The surface covered by this binder is a polar, arginine-rich patch on the broad specificity phosphatase PhoE from Bacteria, with a few greasy side chains set among the charges. Every structure and outcome described here was computed, not measured; the effects are plausible model predictions that no experiment has checked.

Target sequence: MGAIYLVRHGQASFGAAEYDALSALGVEQATRLGAALKQRGLRVDRVISGPMRRHRQTAEACLTAMDLPAVWDEQPGWKEYDHDEMIARFDPRLSDPATRLAHFAHEPDPRRAFQTMFERATERWIGGDHDADYAESWPAFNARVSTALRTLAASMAPSQNALVFTSGGPVAVVTADLLRVPQRDAARINRIVANASLTKVLYSERGLYLSTFNEHSYFEGERHKQLITYR

Starting binder sequence: MSEDELIEFLAKEFLEKALEVVREKGLWIAEEFILDYLWGYARKQFKKIGGTGSNDDFYEFYEKMKEYVLKVVKEEAERLAKQ

Predicted complex (target, then binder):
Amino acid sequence: MGAIYLVRHGQASFGAAEYDALSALGVEQATRLGAALKQRGLRVDRVISGPMRRHRQTAEACLTAMDLPAVWDEQPGWKEYDHDEMIARFDPRLSDPATRLAHFAHEPDPRRAFQTMFERATERWIGGDHDADYAESWPAFNARVSTALRTLAASMAPSQNALVFTSGGPVAVVTADLLRVPQRDAARINRIVANASLTKVLYSERGLYLSTFNEHSYFEGERHKQLITYR
Amino acid sequence: MSEDELIEFLAKEFLEKALEVVREKGLWIAEEFILDYLWGYARKQFKKIGGTGSNDDFYEFYEKMKEYVLKVVKEEAERLAKQ
Repeated sequence: MGAIYLVRHGQASFGAAEYDALSALGVEQATRLGAALKQRGLRVDRVISGPMRRHRQTAEACLTAMDLPAVWDEQPGWKEYDHDEMIARFDPRLSDPATRLAHFAHEPDPRRAFQTMFERATERWIGGDHDADYAESWPAFNARVSTALRTLAASMAPSQNALVFTSGGPVAVVTADLLRVPQRDAARINRIVANASLTKVLYSERGLYLSTFNEHSYFEGERHKQLITYR
Repeated sequence: MSEDELIEFLAKEFLEKALEVVREKGLWIAEEFILDYLWGYARKQFKKIGGTGSNDDFYEFYEKMKEYVLKVVKEEAERLAKQ
């Protein structure tokens, strides 16, 4: 029996996805994860990264802290869903990321208004009545992530360990699937996946099993609350 | 120099940038800017003043600087809202 470890990227900067690099805290989170994995003596046989800048930066910091080469197989199947499309299909007036936040400037509580909009856009995307509106529907996103996991597991020899640097969406989809939780509830799971957390999936000839979800013990401590983030 | 005065002195350059953000983009975006960039800034300032490798001492230093910067940014946002 071997393991596939899913890592949610470290904290990224708030803003447009194309330029979302890890924050300094995000780099520190990935570094601490790497140090913890090294201290455990985890042998790493495969390293996979999603294609986003924050995925690659998390992989680099983590592997460097483990004294491993910062090299990996980059696989598009581990990409986050497209937040911009999801919002644009919900409300076309919000299509341009550069002006999106300005639409909330006059609200009594712009942050809460944005979050309410984002929740409704997510509900529309997951709901199933509008799947044809999206380049990647919610079922298509689930299928992409499930295929990426199964393909990786099928390519692994017995008793190997893989690290996969990805986002909260893929972690939530895998978790919901393996626990047989309704996929519509994956959004609630996504909300609690911590940056640089570790989710362990066991594989064997008999299938895939969730062993650990959202581990971030290497950030726990009375004075370490600042290390625990969900961005 | 008191600890509070030291924090205010060390935060000065960051605070100037955060105040520009609240004036241009409002309080919400300024708060996100602080959460995005203050950690790295505080690490550099902590090292400059001979801070130890202790993470606990740094976390306390960071929290004090964040509290100060947020207070001033919120006051500026309130001032702008009255204009």

On the target, the patch combines a loop around Phe14, a helix bearing Ala24, Leu25, Glu28 and Arg32, a hydrophobic corner formed by Leu101, Pro110 and Phe114 beside Arg111, and a late stretch from Glu222 to Arg231. The binder is a small helical protein of 83 residues that meets it with two helices. On helix 2, Trp28 and Ile29 lay against the hydrophobic corner, Glu31 and Glu32 paired with target Arg111, Asp36 held the Phe14 loop and Arg231, and Trp39 covered the target helix near Glu28. On helix 3, Tyr59, Tyr62 and Glu63 reached target residues including Arg32, Arg223 and Gln226. This starting design was the first running best.

The first round tested Glu32Tyr, on helix 2. The substitution was predicted to make binding much weaker. Glu32 had rested against target Phe14 and formed salt bridges with Arg111 and Arg231. With tyrosine there, the model settled on no trustworthy arrangement, so new contacts could not be read. A likely reason is that tyrosine, though able to stack, has no negative charge to offer two arginines. The starting design stayed the running best.

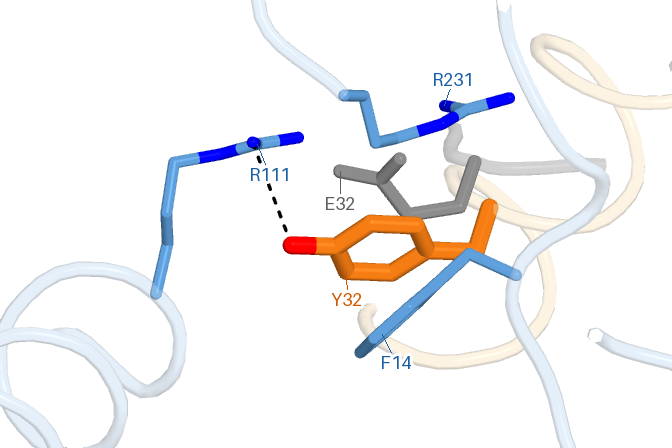
Glu32Tyr on the binder, with the old side chain in gray, the new one in orange and target residues Phe14, Arg111 and Arg231 in blue. Here and below, any dashes link polar atoms that lie close in one sampled model; the text follows the consensus of the predictions, so the two can differ.

The second round tried Tyr37Leu, also on helix 2. With it installed, the design was predicted to prove an inferior binder. Tyr37 had made only marginal contact with target Ser13, and Leu37 made no lasting contact at all. So small a loss does not really explain the decline, and the cause remains open. The running best was unchanged.

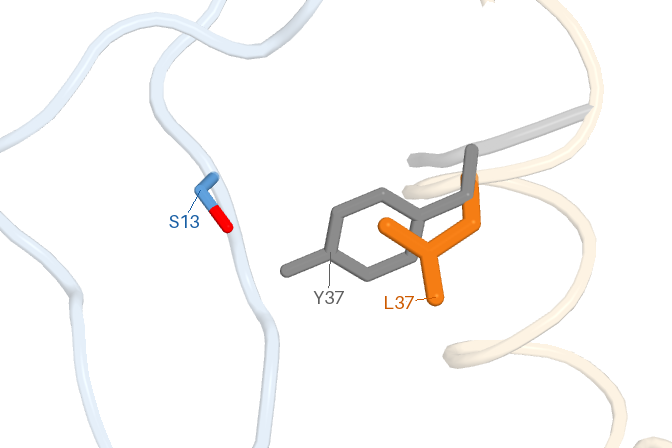
Tyr37Leu on the binder, shown near target residue Ser13.

In the third round, two changes were made to helix 3 of the binder: Tyr59His and Glu63Asp. The predicted outcome for binding was a steep decline. Tyr59 had hydrogen-bonded to target Arg32 and packed against Arg223, His224 and Leu227, while Glu63 had hydrogen-bonded to Gln226. The variant gave no dependable pose. Histidine is smaller and more polar than tyrosine, and aspartate is shorter than glutamate, so either change may have cost contact; the pair cannot be separated. Neither was kept.

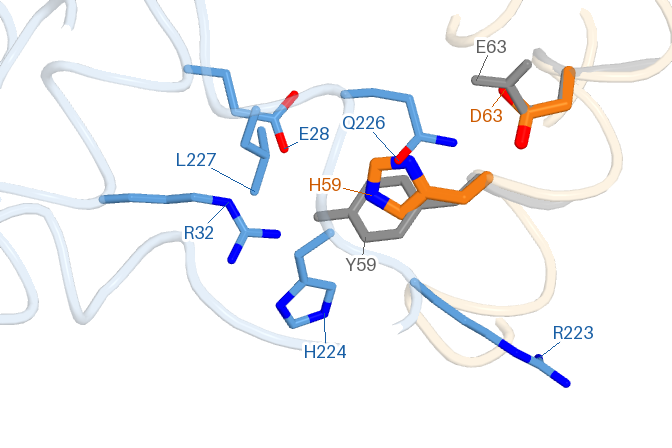
Tyr59His and Glu63Asp laid onto the earlier design's pose, with target residues Glu28, Arg32, Arg223, His224, Gln226 and Leu227.

The fourth round joined Leu35Glu on helix 2 with Tyr59Phe on helix 3. This variant showed improved predicted binding to the target. Leu35 had only grazed target Gln11 and Arg231; Glu35 hydrogen-bonded to Gln11 and packed against Arg231. Phe59 gave up the hydrogen bond to Arg32 but kept its packing on Arg223, His224 and Leu227. The gain probably owes something to placing a polar, acidic side chain among polar and basic neighbors, though the two substitutions were not tested apart. Both were carried forward in a new running best.

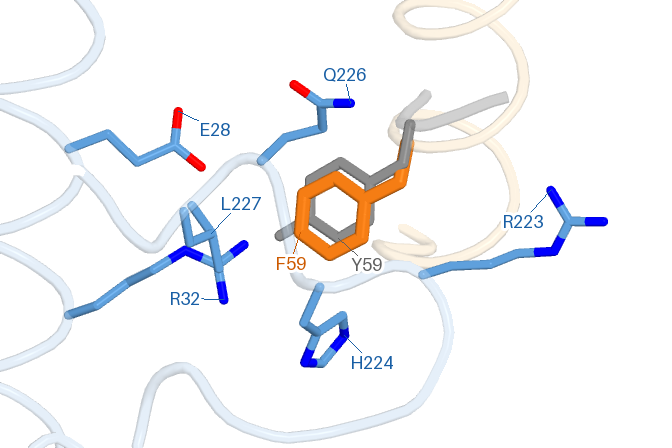
Tyr59Phe on the binder, with target residues Glu28, Arg32, Arg223, His224, Gln226 and Leu227.

The fifth round placed an aromatic ring on helix 2. The consequence of Glu31Phe was, by prediction, severely weakened binding. Glu31 had formed a salt bridge with target Arg111. Phenylalanine cannot form one, which may be why the model no longer found a convincing pose. The running best kept Glu31.

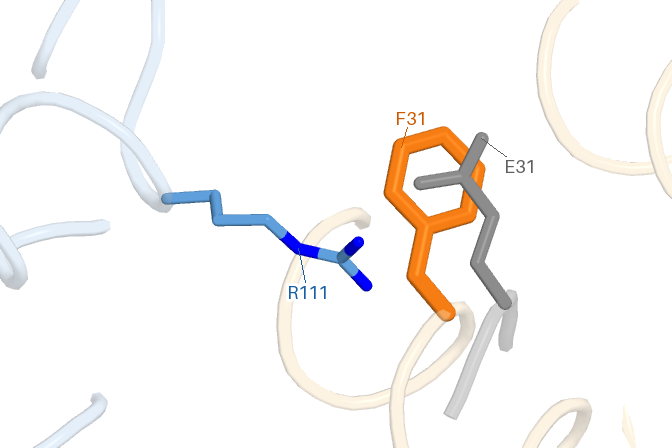
Glu31Phe on the binder, beside target residue Arg111.

The sixth round's substitution was Trp39Val, on helix 2. Standing against the running best, it was predicted to underperform by a wide margin. Trp39 had spread over target Ala24, Leu25, Glu28, Gln226 and Leu227, and had also hydrogen-bonded to Glu28. The variant's placement was too uncertain to interpret. Valine is hydrophobic but far smaller and cannot hydrogen-bond through its side chain, so it plausibly left much of that surface uncovered. Trp39 was retained.

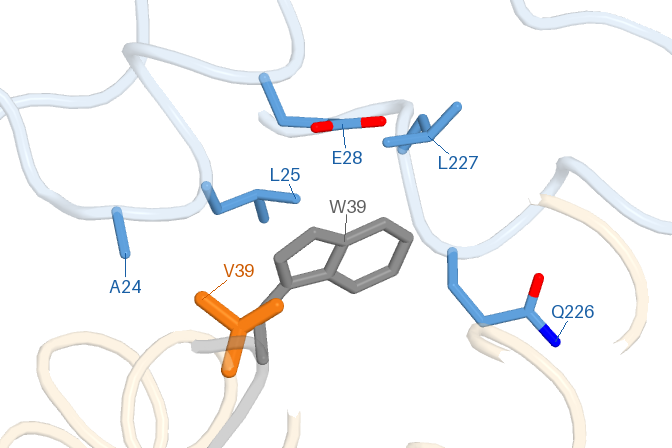
Trp39Val on the binder, with target residues Ala24, Leu25, Glu28, Gln226 and Leu227.

The seventh round changed two neighbors on helix 2, Asp36Gly and Tyr37Ile. Together they were predicted to make binding much weaker. Asp36 had packed on target Ser13 and Phe14, hydrogen-bonded to the backbone of Phe14 and Gly15, and formed a salt bridge with Arg231. Gly36 only skimmed Ser23 and Arg231, and Ile37 only brushed Ser13 and Phe14. Elsewhere, Trp28 lost its packing on Phe14 and Glu35 its hydrogen bond to Gln11. Removing the acidic side chain probably did much of the harm, but Tyr37Ile may have contributed. Both were set aside.

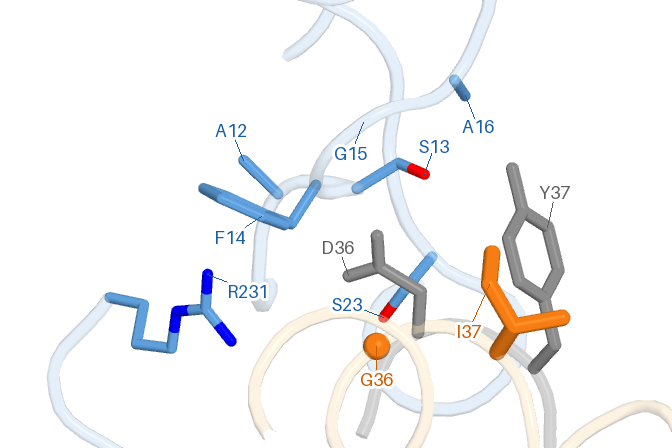
Asp36Gly and Tyr37Ile on the binder, with target residues Ala12, Ser13, Phe14, Gly15, Ala16, Ser23 and Arg231.

The eighth round tested Ile29Met, on helix 2. With it installed, the design was predicted to prove a superior binder. In the running best, Ile29 packed on target Leu101; Met29 packed on both Leu101 and Phe14. Methionine's longer, flexible, nonpolar side chain may suit this hydrophobic spot better. Met29 joined the running best.

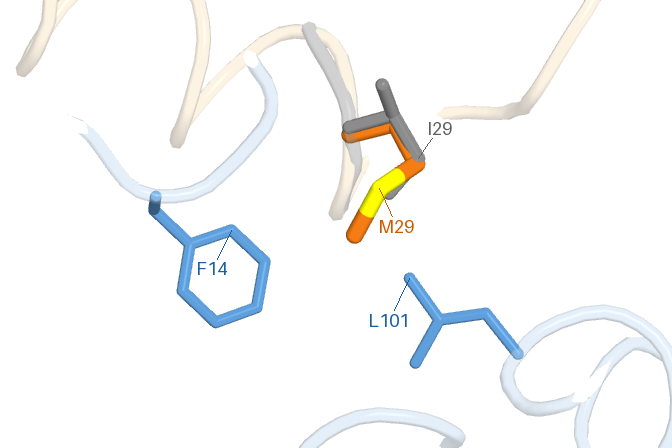
Ile29Met on the binder, with target residues Phe14 and Leu101.

In the ninth round, the binder received Glu32Asp on helix 2 and Glu63Ile on helix 3. The predicted outcome for binding was a large decline. Asp32 still packed on target Phe14 and paired with Arg111, but lost its salt bridge with Arg231. Ile63 kept packing on Gln226 without the former hydrogen bond. Met29 also lost Phe14, and Trp39 its hydrogen bond to Glu28. New contacts appeared from Asn55 and Phe59 to Arg32 and from Asp56 to His224, evidently without compensating. Aspartate's shorter reach may have mattered, but the two effects cannot be divided. The running best stood.

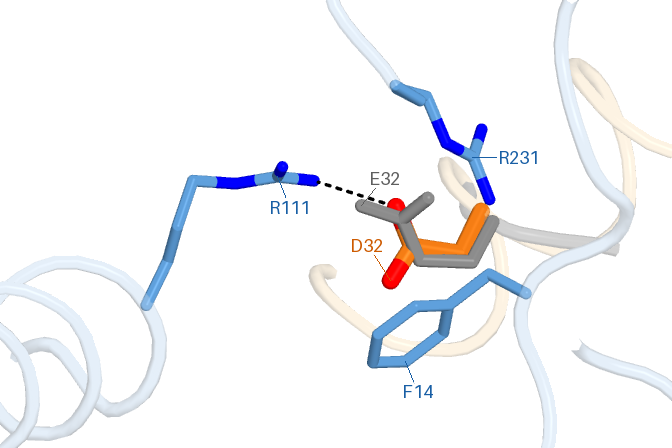
Glu32Asp on the binder, with target residues Phe14, Arg111 and Arg231.

The tenth round replaced an aromatic residue on helix 2. The Trp28Lys variant showed greatly reduced predicted binding to the target. Trp28 had packed on target Phe14, Leu101, Pro110, Arg111 and Phe114. Lys28 held no stable contact, and the whole binder was placed differently. A positive charge is a poor substitute for a broad aromatic surface here, particularly near Arg111. Trp28 stayed.

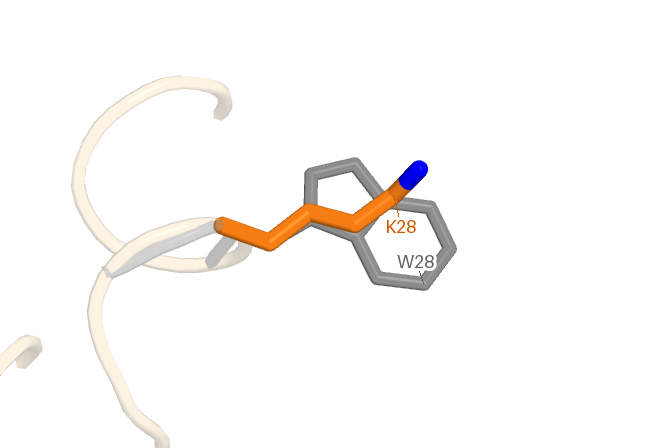
Trp28Lys, with the earlier binder laid onto the new pose and no target residue close enough to be drawn.

The eleventh round returned to position 32 on helix 2. The consequence of Glu32Met was, by prediction, weakened binding. Met32 still packed on target Phe14 but lost the salt bridges with Arg111 and Arg231. Glu35 then paired with Arg231, giving up its packing there and its hydrogen bond to Gln11. The decline fits the loss of a negative charge between two arginines. Glu32 was kept.

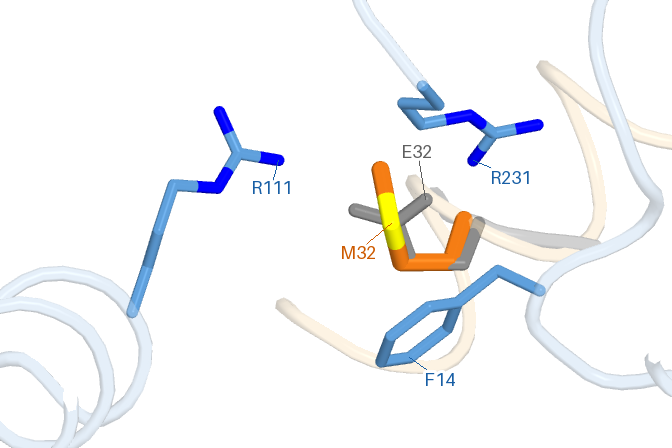
Glu32Met on the binder, with target residues Phe14, Arg111 and Arg231.

The twelfth round combined Asp36Gln on helix 2 with Phe59Asp on helix 3. Standing against the running best, the pair was predicted to underperform badly. Asp36 had joined the target's Phe14 loop to Arg231, and Phe59 had packed on Arg223, His224 and Leu227. No reliable pose emerged. Glutamine lacks the charge for a salt bridge, and aspartate lacks phenylalanine's nonpolar bulk; either loss could have been damaging. Neither substitution was adopted.

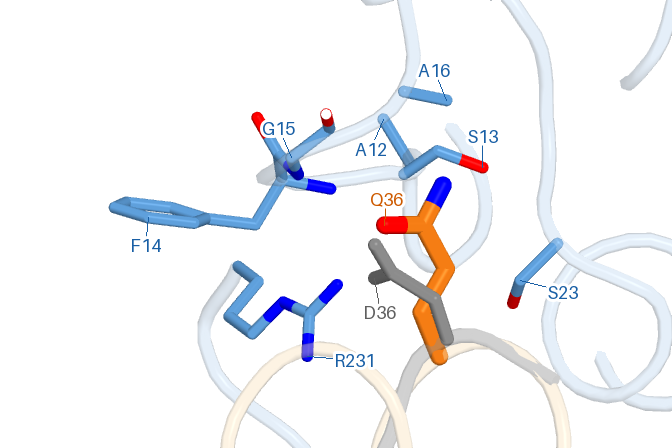
Asp36Gln laid onto the earlier design's pose, with target residues Ala12, Ser13, Phe14, Gly15, Ala16, Ser23 and Arg231.

The thirteenth round tested Asn55Phe, on helix 3. It was predicted to make binding much weaker. In the running best, Asn55 hydrogen-bonded to target Arg32. Phe55 packed on Arg32, His224 and Leu227, yet Trp39 lost its hydrogen bond to Glu28 and Arg43 its salt bridge with the same residue. The bulky ring may have gained local contact at the expense of these polar links. Asn55 remained.

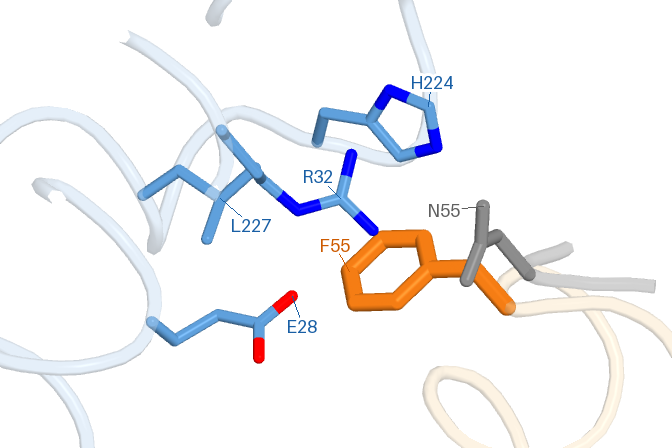
Asn55Phe on the binder, with target residues Glu28, Arg32, His224 and Leu227.

The fourteenth round changed both helix 2 tryptophans, Trp28Pro and Trp39Tyr. With both installed, the design was predicted to prove a far inferior binder. Trp28 had covered the hydrophobic corner, and Trp39 had packed on target Ala24, Leu25, Glu28 and Leu227 while hydrogen-bonding to Glu28. The model offered no pose worth reading. Proline generally disrupts helices and is much smaller than tryptophan, so it is a plausible culprit, but tyrosine's share is unknown. Both tryptophans were kept.

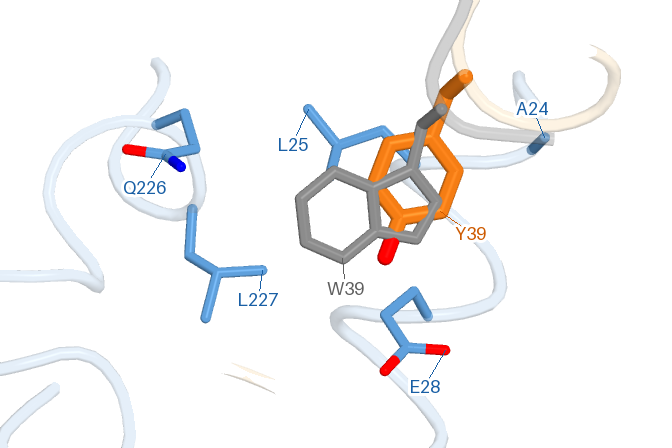
Trp39Tyr on the binder, with target residues Ala24, Leu25, Glu28, Gln226 and Leu227.

In the fifteenth round, Trp28Arg on helix 2 was paired with Glu63Asp on helix 3. The predicted outcome for binding was a sharp decline. The changes put at risk Trp28's packing across the corner and Glu63's hydrogen bond and packing with target Gln226, and the resulting pose was not credible. Arginine adds positive charge near Arg111 and removes the aromatic surface, a likely problem, though Glu63Asp may have added to it. The running best was untouched.

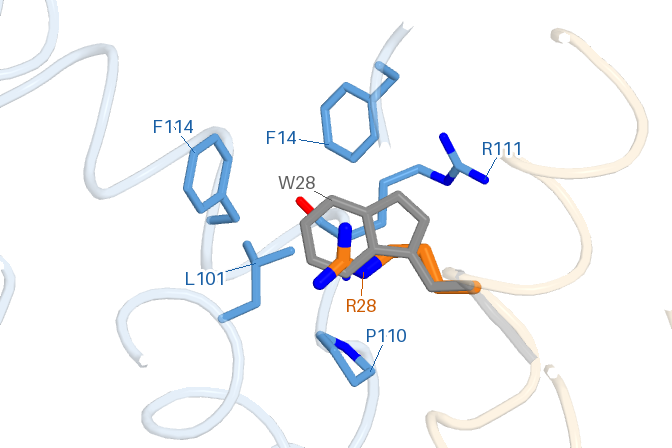
Trp28Arg laid onto the earlier design's pose, with target residues Phe14, Leu101, Pro110, Arg111 and Phe114.

The sixteenth round made two substitutions on helix 3, Asn55Asp and Tyr62Phe. The variant showed improved predicted binding to the target. Asn55's hydrogen bond to target Arg32 became a salt bridge from Asp55, while Phe62 packed on Gln226 as Tyr62 had. The added charge pairing is a reasonable explanation, but the substitutions were not separated. Both were carried forward.

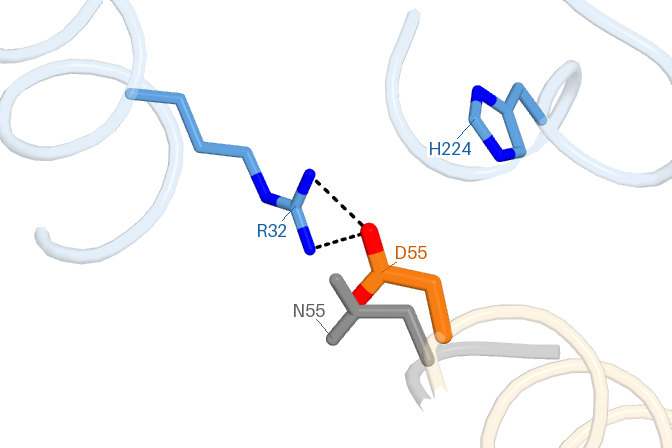
Asn55Asp on the binder, with target residues Arg32 and His224.

That variant was the overall best, predicted to be far stronger than the starting design. It carries Met29, Glu35, Asp55, Phe59 and Phe62.

Final binder sequence: MSEDELIEFLAKEFLEKALEVVREKGLWMAEEFIEDYLWGYARKQFKKIGGTGSDDDFFEFFEKMKEYVLKVVKEEAERLAKQ

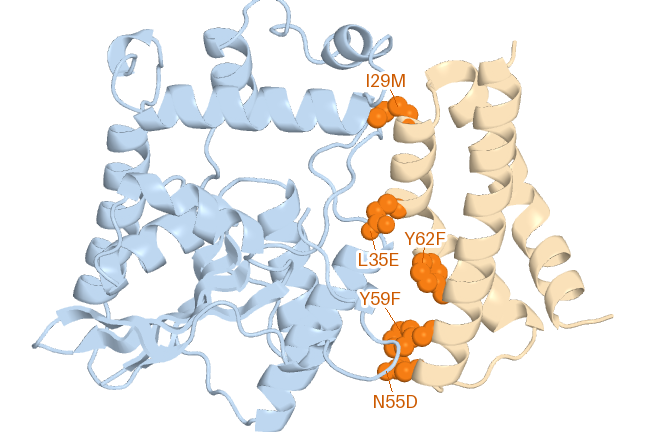
The whole final complex, with the target in pale blue, the binder in pale orange and the side chains that differ from the start as orange spheres.

For this target, the predictions favor a binder whose helix 2 carries most of the interface. Position 28 wants tryptophan against the hydrophobic corner; lysine failed alone, and arginine and proline failed in company. Position 29 favors a long nonpolar side chain such as methionine. Positions 31 and 32 favor glutamate facing the target's arginines: phenylalanine failed at 31, as did tyrosine and methionine at 32, and aspartate at 32 fared badly in a pair. Aspartate at 36 appears valuable for the Phe14 loop and Arg231, though its replacements were never tested alone. Position 39 favors tryptophan over valine, with tyrosine less certain. Tyrosine at 37 is better left alone, for reasons the contacts do not show.

On helix 3, an acidic residue at 55 seems to suit target Arg32, where a bulky ring did not. Phenylalanine appears acceptable at 59 and 62, while histidine and aspartate at 59 appeared only in failed pairs. Glutamate at 63 is the cautious choice, since every replacement there came with another change. Above all, the predictions advise against giving up acidic partners for the arginines, or broad aromatic cover for the hydrophobic corner.